# Side-chain replacements in an antibody Fv against ribosomal protein uL23

A lysine in a helix near the C-terminus stands out in this site on archaeal large ribosomal subunit protein uL23, because both chains of the starting antibody Fv converge on it. All structures and shifts in binding described here come from computational assessment of predicted complexes, not from measurement.

Target sequence: MNSNDIIYYPLMTESASLMVEMDNKLIFIVNLKAHKNDIKRAVEELYDVKVQKVTLLITPQGEKKAFVKLQPDFKASDVAIKLGLL

Starting Fv: VH: QVQLVQSGAEVKKPGSSVKVSCKASGYTDDKYLISWVRQAPGQGLEYLGIIVFRSGMANYNEKFKGRVTITADKSTSTAYMELSSLRSEDTAVYYCARQSTIPKDEGYRRQVWGQGTMVTVSS VL: DVVMTQSPLSLPVTLGQPASISCRSSQSLLLSDGDNVLYWFQQRPGQSPRRLIYEASNRVSGVPDRFSGSGSGTDFTLKISRVEAEDVGVYYCMQNRKLPRTFGQGTKLEIK

Backbone model:
């Protein structure tokens, strides 16, 4: 699965912004068929970061939400700022 | 190649609202951001806000929060900016600009801009 | 808001000569990863702006190599090594370090 087919978009909610700042996490809506390892690879390739952990849930709307915690050497805030989300 | 085509020029009275459209044509996906920027005659550029096209989630320049609404219609690949309670100071060319959500992508680095929409507010 | 100050505001240049535009920000634009979130735009007469330089020093694909960006932190420079007639227009710097994104006042480049 191509990395561009895995990651759909980042969340811009207030709670997502807090996770960027407090937990070094980025939150994405991703392809329903993507597994944790797919998402880790895609985020590392597309955003030039290292991922520590991916956790997943399915929203009531049927979308897959990925919580992507970065390794300490990489700041989720830098990524969010470049995208214009913070 | 993606192109952004904006709606035509508008003349408005103070206190009314304007809604400018920005339609993407050509090869498009929905993994992008749309920014709105304005330029008063003879002046520089001023940022209004941004929307994640696929989610419809928007952030606004605090200066315009409460008067500006940015929305997206995925079925027509069109973003909208609506500015309410218009004043003469709102006379400007309004631009939309598209960028990828992926920093390494050429779509992030280059951006694509619409042709601009002149909005004139006069009594 | 982060204030972006450009100088000069008007820049008459002889064709074929170099041009230099300064942009200063009221706050550092440097991220922890070492990148500066500063961007340069060109607006030709009667046209929409287009991005020339991203993240302080990187040319957008298709931008002539006579354009170069440099600087870090609060002080940034756009240089044109040999000005051509097609370079006439207004040049803006923009910061993306803090919301809202803000632009410099613009520098109008003219051939004299």
């Amino acid at each position: 699965m191509n990395s561009n087919d895995i990651i759909y978009y980042p969340l811009m909610t207030e709670s997502a912004s807090l996770m960027v700042e407090m937990d070094n996490k980025l939150i994405f809506i991703v392809n329903l068929k993507a597994h944790k390892n797919d998402i880790k690879r895609a985020v590392e390739e597309l955003y030039d970061v290292k991922v520590q952990k991916v956790t997943l849930l399915i929203t009531p709307q049927g979308e897959k939400k990925a919580f992507v915690k970065l390794q300490p050497d990489f700041k989720a805030s830098d990524v969010a700022i470049k995208l214009g989300l913070l | 190649q993606v192109q952004l085509v904006q709606s035509g020029a508008e003349v408005k009275k103070p206190g009314s609202s304007v809604k400018v459209s920005c339609k993407a044509s050509g090869y498009t996906d929905d993994k992008y951001l749309i920014s709105w920027v304005r330029q008063a005659p003879g002046q520089g550029l001023e940022y209004l806000g941004i929307i994640v096209f696929r989610s419809g989630m928007a952030n606004y320049n605090e200066k315009f929060k409460g008067r500006v609404t940015i929305t997206a219609d995925k079925s027509t690949s069109t973003a909208y900016m609506e500015l309410s309670s218009l004043r003469s100071e709102d006379t400007a060319v309004y631009y939309c600009a598209r960028q990828s959500t992926i920093p390494k992508d050429e779509g992030y680095r280059r951006q694509v801009w619409g042709q601009g929409t002149m909005v004139t507010v006069s009594s | 808001d982060v204030v972006m100050t450009q100088s000069p505001l008007s820049l008459p240049v002889t064709l074929g000569q170099p041009a230099s535009i300064s942009c200063r920000s009221s706050q550092s634009l440097l991220l922890s990863d070492g990148d500066n979130v500063l961007y340069w735009f060109q607006q030709r007469p009667g046209q929409s702006p287009r991005r020339l330089i991203y993240e302080a020093s990187n040319r957008v694909s298709g931008v002539p190599d006579r354009f170069s960006g440099s600087g870090s932190g609060t002080d940034f420079t756009l240089k044109i090594s040999r000005v051509e007639a097609e370079d006439v227009g207004v040049y803006y710097c923009m910061q993306n370090r803090k919301l809202p994104r803000t632009f410099g006042q613009g520098t109008k480049l003219e051939i004299k």

Numbering is sequential along each chain. Binder residues carry VH or VL, and unprefixed residues, such as that lysine, Lys82, belong to the target. Each trial is compared with the template, the best design so far, which is initially the starting Fv.

## Trial 1: VL Ser32 to Asn, VL Arg101 to Trp

VL Ser32 hydrogen-bonds to Asp78, while VL Arg101 only grazes Leu83 and Gly84. The pair of replacements is predicted to be neutral, and the template stays. The asparagine keeps a bond to Asp78 and reaches Lys75, and the tryptophan rests against Gly84. One uncharged polar side chain probably stands in adequately for another beside Asp78.

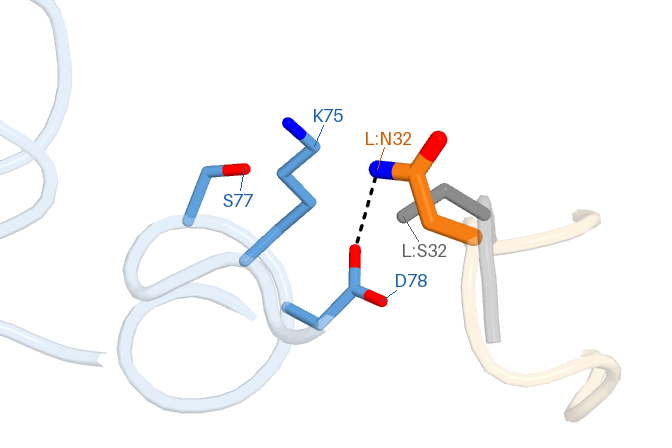
VL Ser32 to Asn near Lys75, Ser77 and Asp78, with the old side chain gray, the new one orange and target residues blue. These views use one predicted model apiece and draw its polar contacts as dashes; only those that persist from model to model count as bonds in the text.

## Trial 2: VL Asn96 to Tyr, VL Leu99 to Asp

VL Asn96 hydrogen-bonds to the backbone of Ile81 and Lys82, and VL Leu99 lies against Leu86. This variant ranks worse and is dropped. The tyrosine retains the bond to Lys82 but not to Ile81, and the aspartate makes no lasting contact. Either the missing bond or the lost hydrophobic pairing could be responsible, as could a salt bridge lost between VH Lys104 and Asp48.

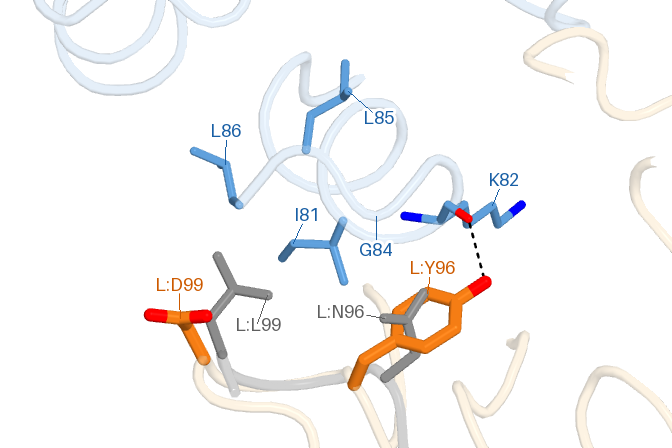
VL Asn96 to Tyr and VL Leu99 to Asp, with Ile81, Lys82 and Leu86.

## Trial 3: VH Arg54 to Lys, VL Asp33 to Leu

VH Arg54 lies across Tyr8 and Tyr9. VL Asp33 forms a salt bridge with Lys82 and a backbone hydrogen bond to the similarly charged Asp78. The result ranks about level with the template, which is retained. The lysine touches only Tyr9, and the leucine keeps the backbone bond while meeting Phe74 and Lys75. New packing and relief of repulsion may offset the lost salt bridge.

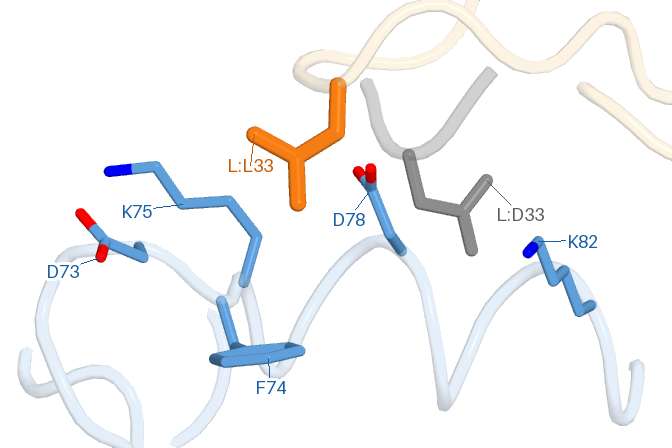
VL Asp33 to Leu, with Phe74, Lys75, Asp78 and Lys82.

## Trial 4: VH Arg54 to Leu, VH Ile102 to His

VH Arg54 contacts the strand residues Tyr8 and Tyr9, and VH Ile102, in CDR-H3, contacts Leu46 and Tyr47. The prediction is neutral, so neither replacement is kept. The leucine holds only Tyr9. The histidine keeps Leu46 and trades Tyr47 for a hydrogen bond to Asn4, while VH Lys31 loses its own bond to Asn4. Gains and losses plausibly cancel.

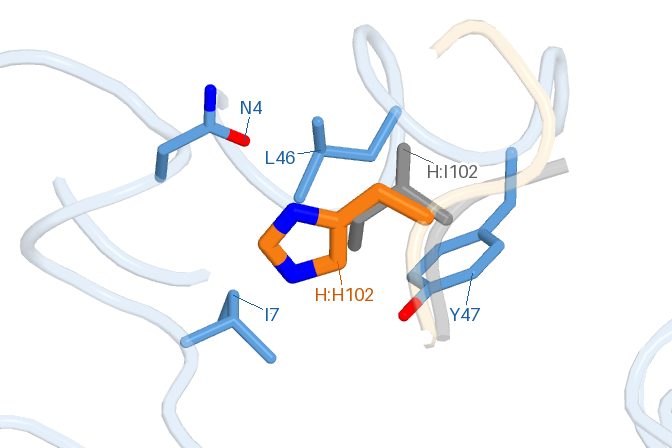
VH Ile102 to His, with Asn4, Ile7, Leu46 and Tyr47.

## Trial 5: VH Ser55 to Ile, VL Ser32 to Asp

VH Ser55 touches Tyr9, and VL Ser32 hydrogen-bonds to Asp78. Together the replacements rank far worse and are discarded. The aspartate gains a salt bridge with Lys75 but puts negative charge beside Asp78, a likely source of repulsion. The isoleucine still meets Tyr9, yet nearby VH Val52 and VH Arg54 lose contacts, so crowding in CDR-H2 may also contribute.

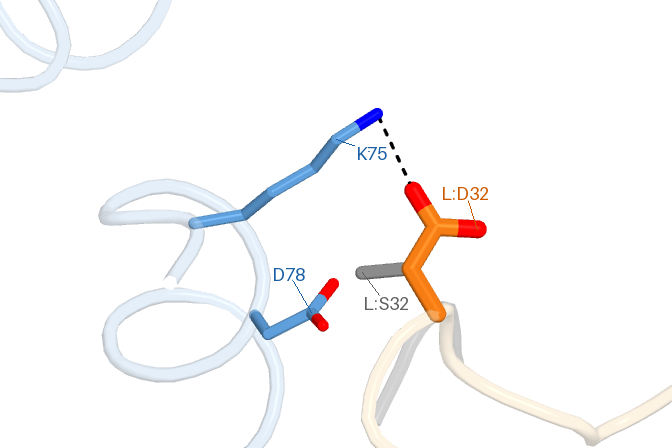
VL Ser32 to Asp, with Lys75 and Asp78.

## Trial 6: VL Asp33 to His, VL Glu55 to Asp

VL Asp33 pairs with the charge of Lys82, which VL Glu55 scarcely reaches. The combination is predicted to be deleterious, leaving the template unchanged. The histidine lies against Phe74, VL Asp55 takes over the salt bridge, and VL Asp35 loses its packing against Lys82. The fit around that lysine may suffer, but the contacts do not clearly explain the difference from trial 3.

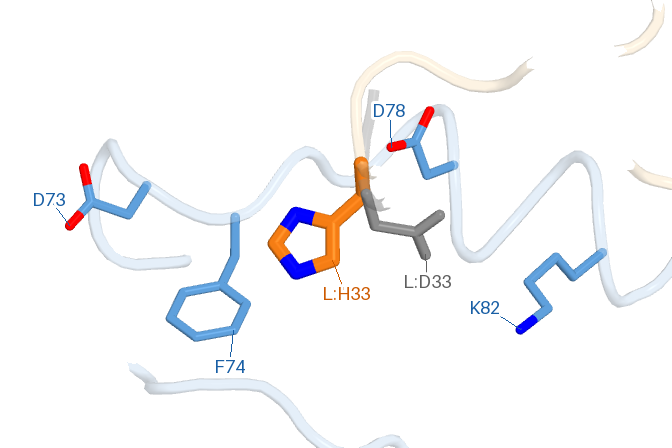
VL Asp33 to His, with Phe74, Asp78 and Lys82.

## Trial 7: VL Leu31 to His, VL Ser32 to Thr

VL Leu31 sits against the helix at Asp78, Ile81 and Lys82, beside the bond from VL Ser32 to Asp78. The variant ranks far worse and is set aside. Its predicted pose is too uncertain for contacts to be read. A polar ring may fit poorly where the leucine lies, or the branched threonine may strain the loop, but both ideas are conjecture.

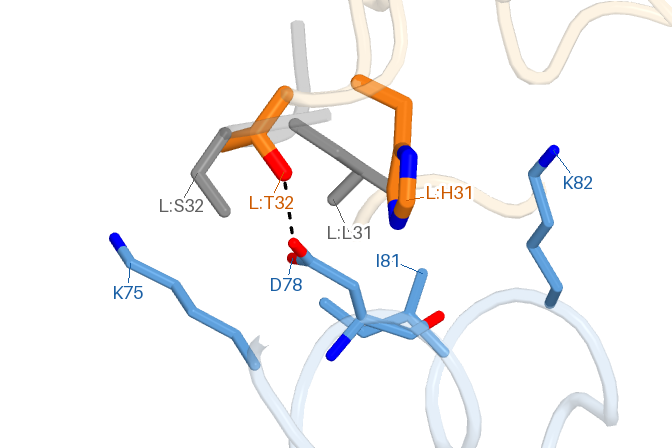
VL Leu31 to His and VL Ser32 to Thr, with Lys75, Asp78, Ile81 and Lys82.

## Trial 8: VL Ser32 to Arg, VL Asn96 to Phe

Both original side chains make hydrogen bonds, VL Ser32 to Asp78 and VL Asn96 to the backbone of Ile81 and Lys82. Replacing them is predicted to be strongly deleterious, and the template stands. The arginine lies against Lys75 and bonds to Asp78 only through its backbone. The phenylalanine touches Gly84, but its ring cannot replace the amide's bonds. Losing side-chain bonds at both positions is the likely cost.

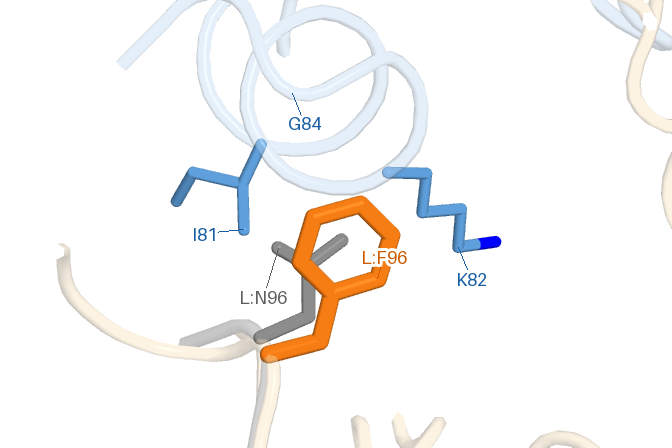
VL Asn96 to Phe, with Ile81, Lys82 and Gly84.

## Trial 9: VH Met57 to Tyr, VL Leu99 to Val

VH Met57 covers Met12 and Thr13, and VL Leu99 meets Leu86. The ranking hardly moves, so the template is retained. The tyrosine keeps Met12 and exchanges Thr13 for Leu85, while the valine still reaches Leu86. These loop contacts seem to accept hydrophobic groups of different shapes.

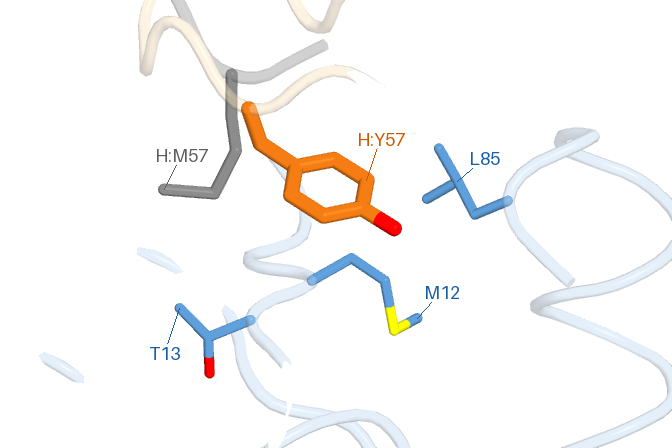
VH Met57 to Tyr, with Met12, Thr13 and Leu85.

## Trial 10: VH Asn59 to Val, VH Tyr108 to Asp

VH Asn59 touches Met12, while VH Tyr108 leans on Lys82 and bonds to its backbone. The changes are predicted to be neutral and are not carried forward. The valine only brushes Leu85, and the aspartate has no stable partner. Since contacts vanish without evident penalty, both positions may be peripheral.

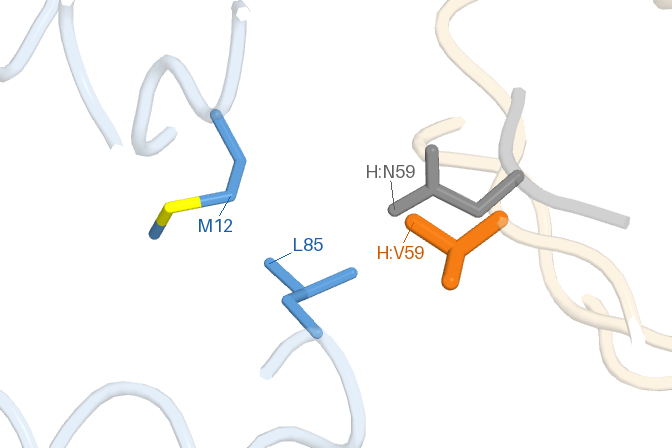
VH Asn59 to Val, with Met12 and Leu85.

## Trial 11: VL Val37 to Ile, VL Asn96 to Asp

VL Val37 makes marginal contact with Ile81 and Lys82, whose backbone is bonded to VL Asn96. This pair ranks far worse and is rejected. The isoleucine now meets Lys82, but the aspartate loses both bonds. Although close to asparagine in size, a charged aspartate cannot donate to backbone carbonyls. That is the probable cause, though a cost from the isoleucine is not excluded.

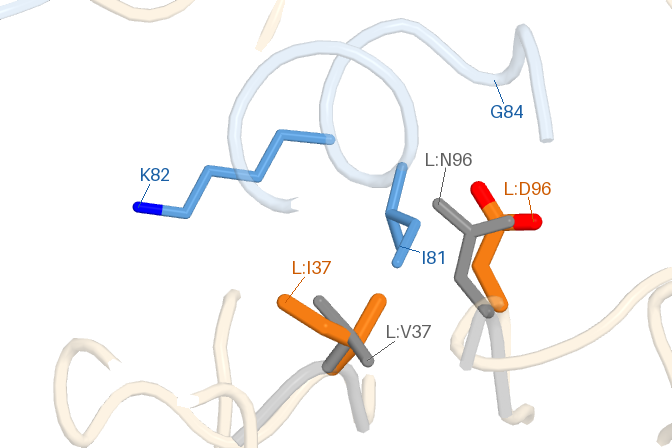
VL Asn96 to Asp and VL Val37 to Ile, with Ile81, Lys82 and Gly84.

## Trial 12: VH Lys104 to His, VL Lys98 to Leu

VH Lys104 forms a salt bridge with Asp48 and bonds to the Glu45 backbone, whereas VL Lys98 has no consistent target contact. The predicted effect is deleterious, and the template stays. The histidine touches Asp48 but makes neither polar interaction, and the leucine remains unengaged. A short, mostly uncharged ring is probably a poor substitute for lysine beside this acid.

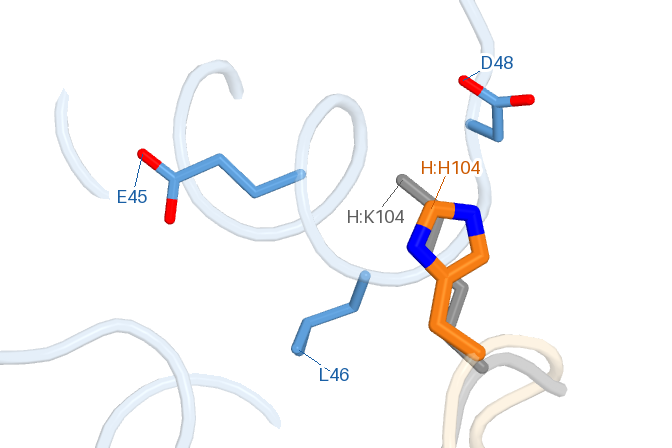
VH Lys104 to His, with Glu45, Leu46 and Asp48.

## Trial 13: VH Ser55 to Asp, VH Thr101 to Ile

VH Ser55 touches Tyr9. VH Thr101 rests on Pro10 and bonds through its backbone to Tyr47. The variant ranks better and becomes the template, with both replacements carried forward.

The new residues keep the same partners. Nearby, VH Gln99 gains a bond to the Leu83 backbone and VH Pro103 reaches Lys82, while VH Met57 releases Thr13. Isoleucine may suit the nonpolar ring of Pro10 better and help seat CDR-H3, but its contribution cannot be separated from the aspartate's.

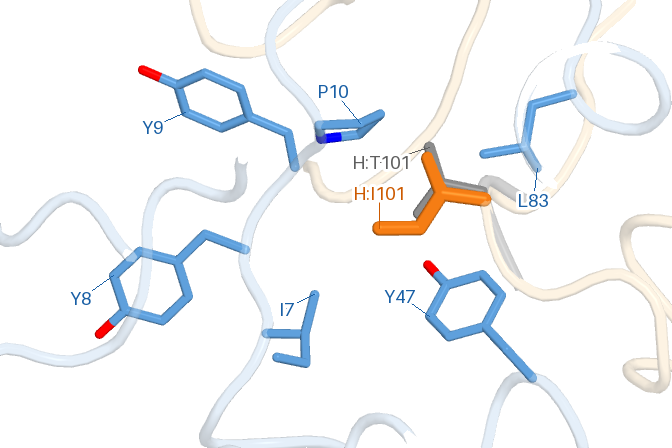
VH Thr101 to Ile, with Tyr9, Pro10, Tyr47 and Leu83.

## Trial 14: VH Arg54 to Val, VH Lys104 to Arg

In the new template, VH Arg54 spans Tyr8 and Tyr9, and VH Lys104 touches Leu46 while bonding to Glu45 and Asp48. These replacements rank worse and are dropped. The valine keeps only Tyr9, and the arginine merely skims the lysine's partners. Loss of Tyr8 is tolerated in trials 3 and 4, so the likelier cause is that arginine, despite its charge, does not reproduce the lysine's geometry.

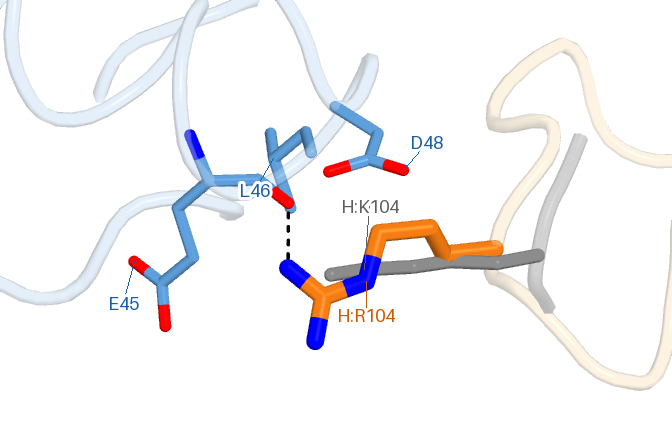
VH Lys104 to Arg, with Glu45, Leu46 and Asp48.

## Trial 15: VH Arg54 to Glu, VL Arg97 to Tyr

VH Arg54 contacts Tyr8 and Tyr9, while VL Arg97 just grazes Ile81. The pair is predicted to be deleterious and is not adopted. The glutamate retains Tyr9 alone, the tyrosine stays marginal, and CDR-H3 loses some packing against Leu46 and Lys82. The direct contacts explain little, though a second acid next to VH Asp55 might unsettle CDR-H2.

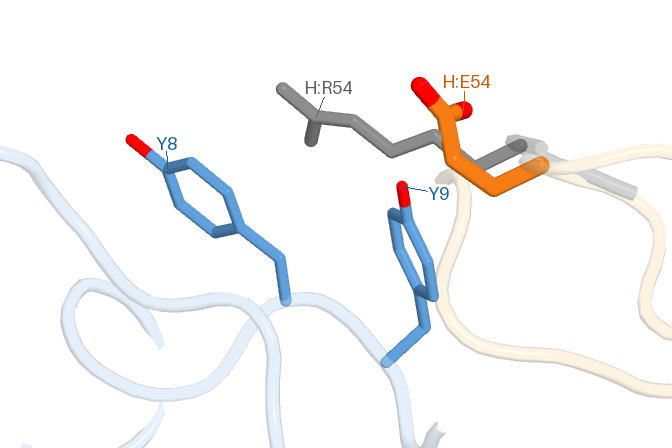
VH Arg54 to Glu, with Tyr8 and Tyr9.

## Trial 16: VH Ile102 to Tyr, VH Pro103 to Leu

VH Ile102 lies against Leu46 and Tyr47, and VH Pro103 against Tyr47, Lys82 and Leu83. This design ranks far better and becomes the template.

Both new residues keep those contacts. The tyrosine also reaches Asn4 and Ile7 and hydrogen-bonds to their backbone. The leucine adds Val79 and a backbone-to-backbone bond with Leu46, plausibly using the amide hydrogen that proline lacks. VH Leu33 now meets Leu83 and Leu85. Fuller packing and the new bonds appear to outweigh the bonds lost from VH Lys104 to Glu45 and from VH Tyr108 to Lys82, although neither replacement is tested alone.

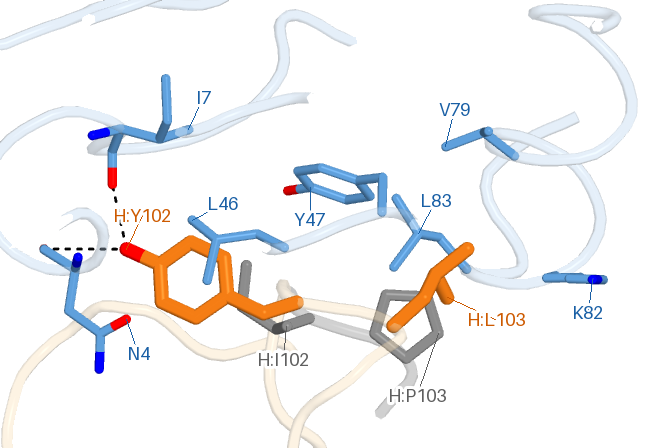
VH Ile102 to Tyr and VH Pro103 to Leu, with Asn4, Ile7, Leu46, Tyr47, Val79 and Leu83.

## The design with VH Asp55, Ile101, Tyr102 and Leu103

The best design overall combines the replacements of trials 13 and 16 and leaves VL unchanged. It ranks far better than the starting Fv, and its interface is predicted with confidence.

Final Fv: VH: QVQLVQSGAEVKKPGSSVKVSCKASGYTDDKYLISWVRQAPGQGLEYLGIIVFRDGMANYNEKFKGRVTITADKSTSTAYMELSSLRSEDTAVYYCARQSIYLKDEGYRRQVWGQGTMVTVSS VL: DVVMTQSPLSLPVTLGQPASISCRSSQSLLLSDGDNVLYWFQQRPGQSPRRLIYEASNRVSGVPDRFSGSGSGTDFTLKISRVEAEDVGVYYCMQNRKLPRTFGQGTKLEIK

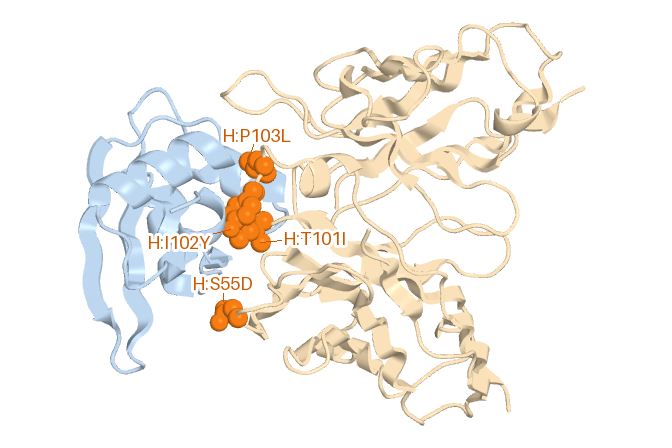
The whole final complex, with the target pale blue, the binder pale orange and side chains that differ from the start as orange spheres.

## What the target wants from a binder

The predictions favor large hydrophobic side chains in CDR-H3: VH Ile101 against Tyr9 and Pro10, VH Leu103 among Tyr47, Val79 and Leu83, and VH Tyr102, which combines packing with bonds to the backbone of Asn4 and Ile7. Beside them, VH Lys104 is preferred to histidine or arginine for pairing with Asp48. In CDR-H2, the favored design places VH Arg54 and VH Asp55 against Tyr9, while the positions facing Met12 appear more permissive.

On the helix bearing Lys82, the predictions favor nonpolar VL Leu31, a small uncharged hydrogen-bonding residue at VL position 32, and acids such as VL Asp35 around the lysine. VL Asn96 supplies an amide for the helix backbone, and every variant replacing it ranks worse or far worse. Because all replacements come in pairs, these preferences are inferences. They argue against aromatic or acidic residues at VL position 96, charge at VL position 32, and changing VL Leu31 and VL Ser32 together to histidine and threonine.